# Side-chain replacements in an antibody Fv against a bacterial leucine-rich repeat protein

The target was a bacterial leucine-rich repeat domain-containing protein.

Target sequence: MIKLRNNRISKILGLSKLKDLATLTLSDNEISKIEGLGALTNLKSLVLDGNKITKIEGLGNLSNLNKLQLNNNNITEIKGLENSTELKILTLGGNPINPNLIEKLGGLDDKGYAYDPQKFVNYCR

Starting Fv, numbered sequentially along each chain: VH: EVQLQQSGPVLVKPGASVKISCKASGYTETVYQFHWVRQSNGKSLEWIGRIHPPKGDISYKHNFKDKASLTVDKSSSTAYMELHSLTSEDSAVYYCARYYLDYWGQGTTLTVSS VL: QAVVTQESALTTSPGETVTLTCRSSTGIDRRKNFVNWVQEKPDHLFTGLIAGSKMRLPGVPARFSGSLIGDKAALTITGAQTEDEAIYFCALSQDGVYVFGGGTKLTVL

All structures and binding effects described here were predicted by computation, not measured.

## 1. Light-chain M55F/Y98W

With light-chain M55F/Y98W, predicted affinity rose. In CDR-L2, Met55 had rested against target Asn95 and Pro96; Phe55 kept the proline contact, a pairing that suits an aromatic face. In CDR-L3, Trp98 lay against target Asp110 as the tyrosine had, and added a hydrogen bond to it. Heavy-chain Tyr99 and Gln33 also gained hydrogen bonds, to target Asp110 and Glu103 respectively. Either replacement could have been responsible, and both were carried forward in the new parent.

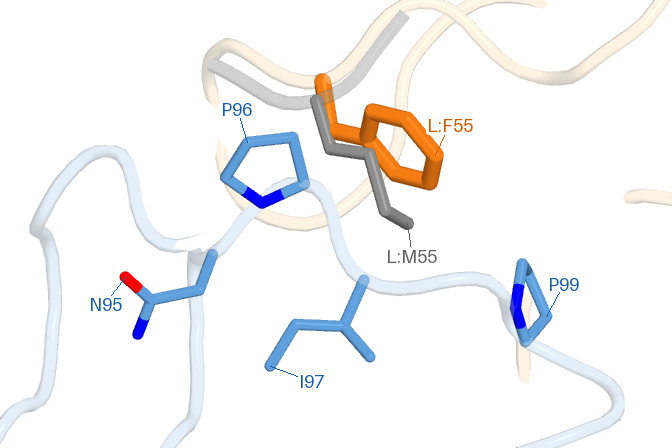
Light-chain M55F near target Asn95, Pro96, Ile97 and Pro99, with the old side chain gray, the new one orange and target residues blue. In every panel, a dashed line is a polar contact in that particular model; the text goes by what most predictions agree on, which may be fewer bonds.

## 2. Light-chain R31S/G52L

Owing to light-chain R31S/G52L, the modelled complex weakened greatly. Arg31 of CDR-L1, although close to the like-charged target Arg5, had formed a salt bridge with target Asp28 and lain against Asp49. Serine, short and neutral, only grazed the surface. Leu52 made scarcely any contact, like the glycine before it. The lost charge pair was a plausible cause, and the parent was retained.

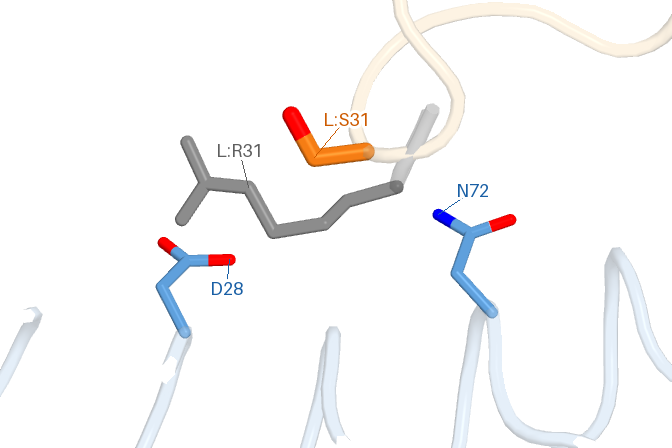
Light-chain R31S near target Asp28 and Asn72, with the old binder laid onto the new pose.

## 3. Heavy-chain R98I/Y100W

Heavy-chain R98I/Y100W was classed as strongly affinity-reducing in the prediction. In the parent's CDR-H3, Arg98 hydrogen-bonded to target Asn100, and Tyr100 covered target Pro99, Ile102 and Glu103. Isoleucine cannot offer that side-chain bond, and tryptophan needs more room. The mutant could not be placed reliably on the target, however, so its contacts supplied no explanation. It was discarded.

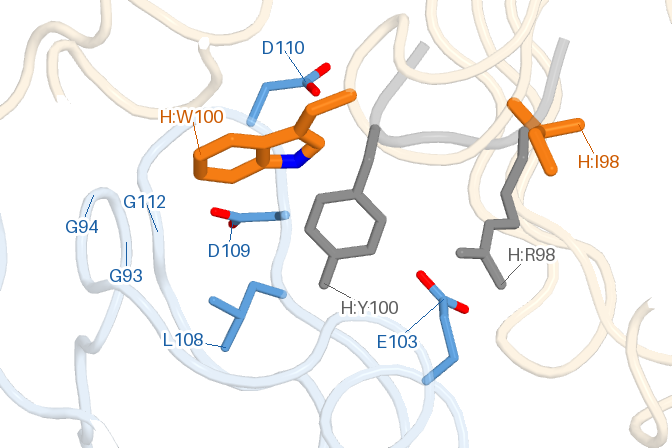
Heavy-chain R98I/Y100W, with target residues including Glu103, Leu108 and Asp110.

## 4. Heavy-chain Y27F with light-chain S93R

The predicted effect of heavy-chain Y27F with light-chain S93R was a large loss of binding. Tyr27 of CDR-H1 had merely brushed target Asn100, and Phe27 made no lasting contact. Arg93 of CDR-L3 preserved the serine's hydrogen bond to the backbone of target Asp110 and pressed against that residue, but formed no salt bridge. Meanwhile, heavy-chain Gln33 and Arg50 lost their hydrogen bonds to target Glu103 and Tyr115, perhaps because the bulky arginine disturbed the fit. The parent stood.

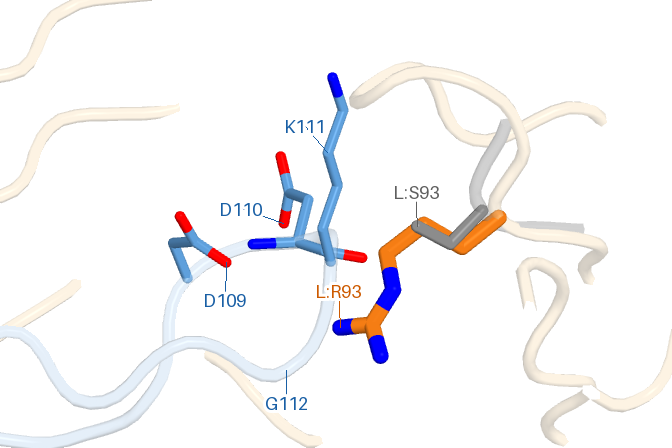
Light-chain S93R beside target Asp109, Asp110, Lys111 and Gly112.

## 5. Heavy-chain Y32F/Q33R

When the binder carried heavy-chain Y32F/Q33R, its computed affinity increased. Gln33 of CDR-H1 had hydrogen-bonded to target Glu103 and the backbone of Leu108. Arginine kept the Leu108 bond and made a salt bridge with the glutamate, while Phe32 settled against Glu103 more closely than the tyrosine had. Heavy-chain Tyr100 also bonded to Glu103, although heavy-chain Arg50 and His52 gave up some contacts. Better complementarity around this helical acid probably helped, and the mutant became the parent.

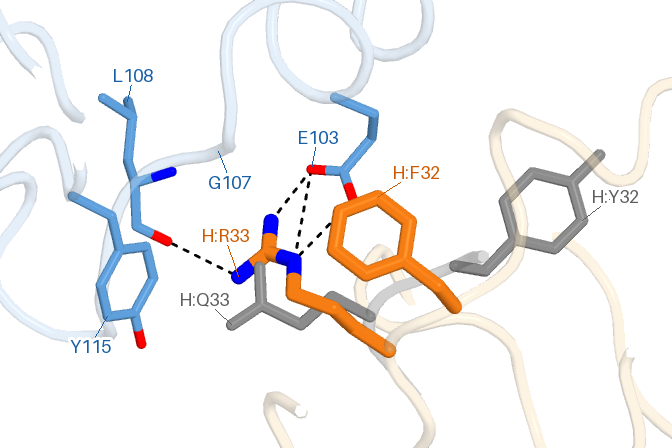
Heavy-chain Y32F/Q33R with target Glu103, Gly107, Leu108 and Tyr115.

## 6. Heavy-chain R98P with light-chain F34D

Heavy-chain R98P with light-chain F34D left the predicted complex much weaker. Phe34 of CDR-L1 had spread across target Asn71, Gly93, Gly94 and Asp110 to Gly112, where the glycines leave backbone exposed for a flat ring to cover. Aspartate, small and charged, held none of these contacts. Pro98 lost the bond to target Asn100, and the pose shifted. Either loss could have mattered; neither replacement was kept.

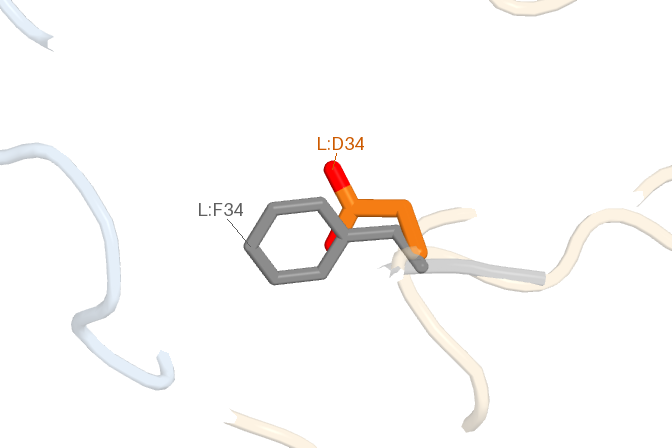
Light-chain F34D, with the old binder laid onto the new pose and no target residue near enough to draw.

## 7. Heavy-chain R50D with light-chain L57M

Prediction marked heavy-chain R50D with light-chain L57M as sharply affinity-reducing. Arg50 of CDR-H2 had formed a salt bridge with target Asp110. Asp50 reversed the charge and lost contact, and heavy-chain Tyr99 and light-chain Trp98 lost their hydrogen bonds to the same acid. Met57 of CDR-L2 fitted against target Pro99 more closely than leucine, but any benefit was apparently outweighed. The parent was unchanged.

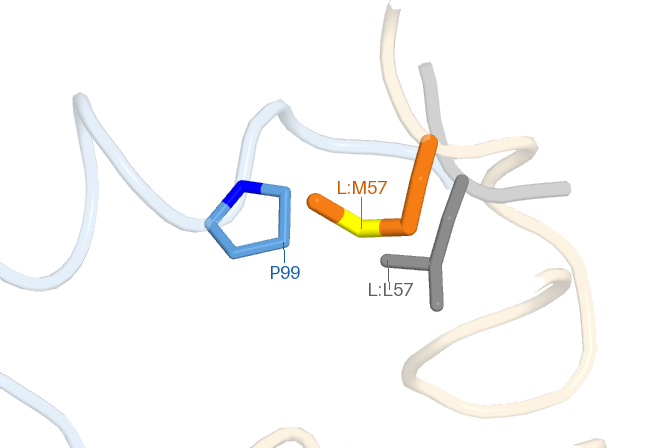
Light-chain L57M beside target Pro99.

## 8. Heavy-chain Y99K with light-chain F55D

What heavy-chain Y99K with light-chain F55D did, in the model, was reduce binding severely. In the parent, Tyr99 hydrogen-bonded to target Asp110, and Phe55 lay along target Pro96 to Pro99. No dependable pose emerged for the mutant, so the cause remained uncertain, although a carboxylate is a poor match for proline rings. Both aromatic residues were retained.

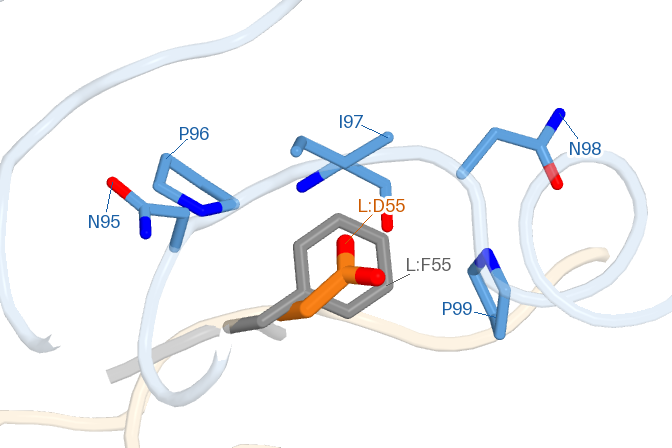
Light-chain F55D with target residues Asn95 through Pro99.

## 9. Heavy-chain Y99F with light-chain G96P

With heavy-chain Y99F and light-chain G96P, expected affinity fell steeply. Lacking the tyrosine hydroxyl, Phe99 could not hydrogen-bond to target Asp110 and only skimmed it and Leu108. Pro96 of CDR-L3 had as little contact with Asp110 as the glycine, but may have constrained the loop. A new salt bridge between light-chain Asp95 and target Lys111 evidently did not compensate, and the mutant was set aside.

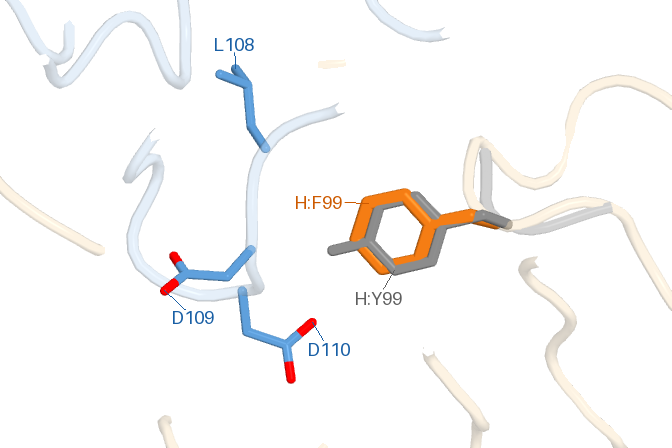
Heavy-chain Y99F near target Leu108, Asp109 and Asp110.

## 10. Heavy-chain T30P/R33Y

As a result of heavy-chain T30P/R33Y, the computed complex weakened. Proline gave up the contacts of Thr30 with target Asn100 and Lys104. Tyr33 found a hydrogen bond to target Asp110, but surrendered the arginine's salt bridge with Glu103 and its bond to the Leu108 backbone. Heavy-chain Tyr99 and Tyr100 also lost their bonds to the two acids. The exchange appeared to cost more than it returned, and the parent was kept.

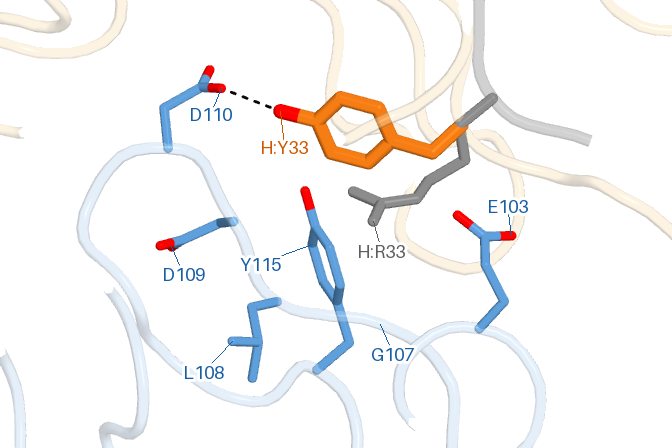
Heavy-chain R33Y among target Glu103, Leu108, Asp110 and Tyr115.

## 11. Heavy-chain R33P/R98Y

Heavy-chain R33P/R98Y was assessed as strongly affinity-reducing by the calculation. It removed both the arginine paired with target Glu103 and the one bonded to target Asn100. With no trustworthy pose, new contacts could not be assigned, though the simultaneous loss of two polar links to that helix was a reasonable suspect. Neither replacement went forward.

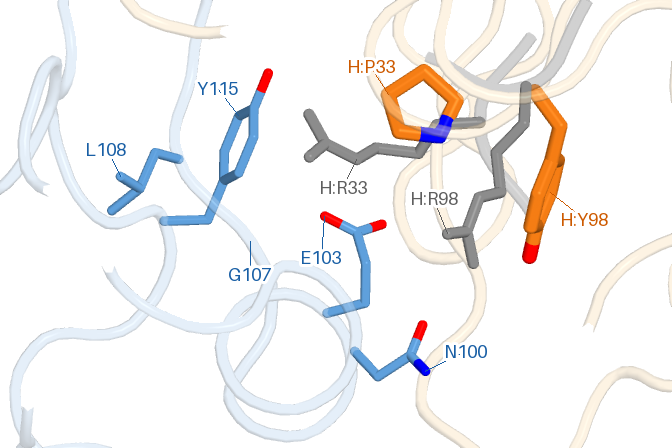
Heavy-chain R33P/R98Y laid onto the parent's pose, with target Asn100, Glu103 and Leu108.

## 12. Light-chain F34W/G96S

The modelled effect of light-chain F34W/G96S was to boost binding. Trp34 covered much the same glycine-rich patch as phenylalanine, leaving target Asp110 but adding contact and a hydrogen bond with Asn72. Where Gly96 had hardly reached Asp110, serine lay against it and hydrogen-bonded to it. Light-chain Arg30 gained a salt bridge with target Asp28, while light-chain Arg31 lost some contacts. Both replacements added a donor and may have contributed. This mutant became the parent.

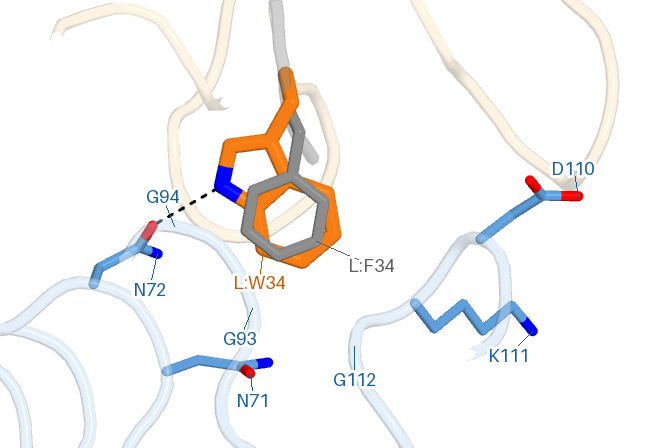
Light-chain F34W against target Asn71, Asn72, Gly93, Gly94 and Asp110 to Gly112.

## 13. Heavy-chain H52D with light-chain R31I

Once the binder carried heavy-chain H52D and light-chain R31I, its predicted affinity dropped markedly. Asp52 of CDR-H2 stayed against target Tyr115 and hydrogen-bonded to it, but lacked the histidine's bond to the backbone of target Gly106. Ile31 lost the salt bridge with target Asp28 and made only glancing contacts. As with serine earlier, removing the charge near target Arg5 brought no evident reward. The parent remained.

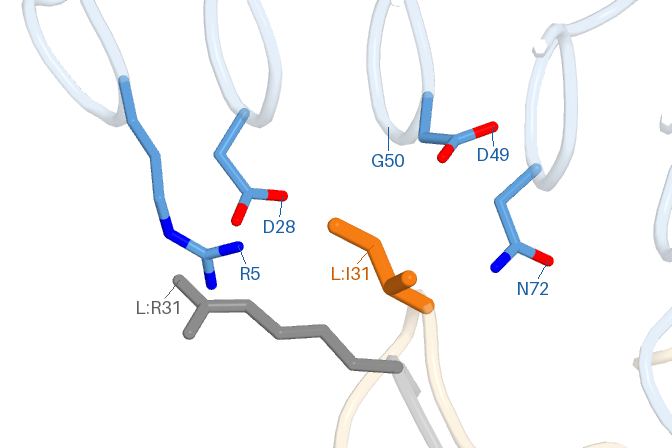
Light-chain R31I near target Arg5, Asp28, Asp49 and Asn72.

## 14. Heavy-chain K55T/Y100L

Owing to heavy-chain K55T/Y100L, the modelled complex became far weaker. Thr55 of CDR-H2 rested on target Tyr115, as lysine had. Leu100 still met target Pro99 and Glu103, but exchanged Ile102 for Asn100. The pose moved, breaking the links from heavy-chain Arg98, heavy-chain Tyr99 and light-chain Arg30 to target Asn100, Asp110 and Asp28, respectively. The tyrosine ring may have helped seat the Fv, although its role was not isolated. The mutant was not adopted.

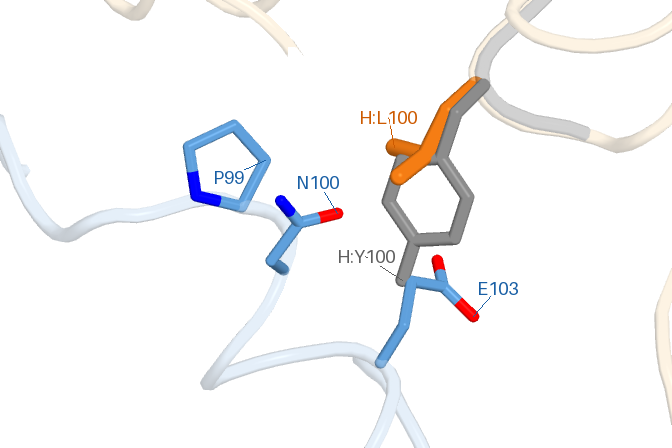
Heavy-chain Y100L near target Pro99, Asn100 and Glu103, with the old binder laid onto the new pose.

## The best design and the target's preferences

Mutant 12 was the best design, combining heavy-chain Y32F/Q33R with light-chain F34W/M55F/G96S/Y98W. It was predicted to bind far better than the starting Fv, with moderate confidence in the modelled interface.

Final sequence: VH: EVQLQQSGPVLVKPGASVKISCKASGYTETVFRFHWVRQSNGKSLEWIGRIHPPKGDISYKHNFKDKASLTVDKSSSTAYMELHSLTSEDSAVYYCARYYLDYWGQGTTLTVSS VL: QAVVTQESALTTSPGETVTLTCRSSTGIDRRKNWVNWVQEKPDHLFTGLIAGSKFRLPGVPARFSGSLIGDKAALTITGAQTEDEAIYFCALSQDSVWVFGGGTKLTVL

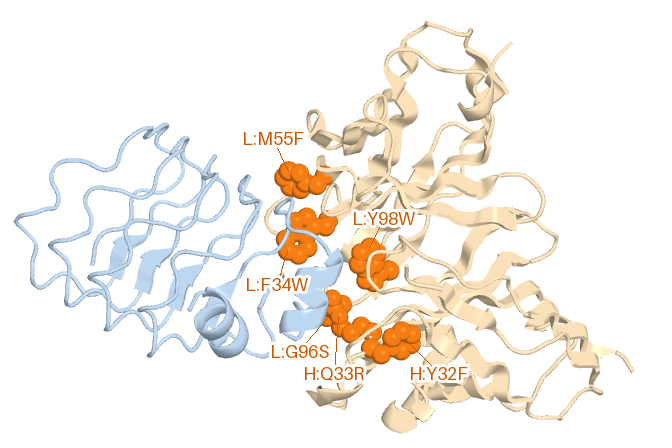
The final complex, with the target pale blue, the binder pale orange and side chains that differ from the start as orange spheres.

Because replacements came in pairs, preferences at single positions remained inferences. The predictions favored arginines facing three target acids: heavy-chain Arg33 at Glu103, heavy-chain Arg50 at Asp110, and light-chain Arg30 and Arg31 at Asp28. They also favored hydrogen-bond donors, with heavy-chain Tyr99 and light-chain Ser96 at target Asp110 and heavy-chain Arg98 at target Asn100.

Aromatic rings suited the glycine- and proline-rich surfaces: light-chain Trp34 over target Gly93, Gly94 and Gly112, light-chain Phe55 on target Pro96, and heavy-chain Tyr100 against target Pro99 and Ile102. Heavy-chain His52, Lys55 and Asp57 completed the interface around target Tyr115.

The predictions disfavored mutants that removed contacting arginines, put aspartate in place of these rings or opposite Asp110, or introduced proline into the binding loops. Added positive charge was not enough in itself, as the mutants with light-chain Arg93 and heavy-chain Lys99 suggested. The favored side chains added a specific bond while preserving most of the surrounding fit.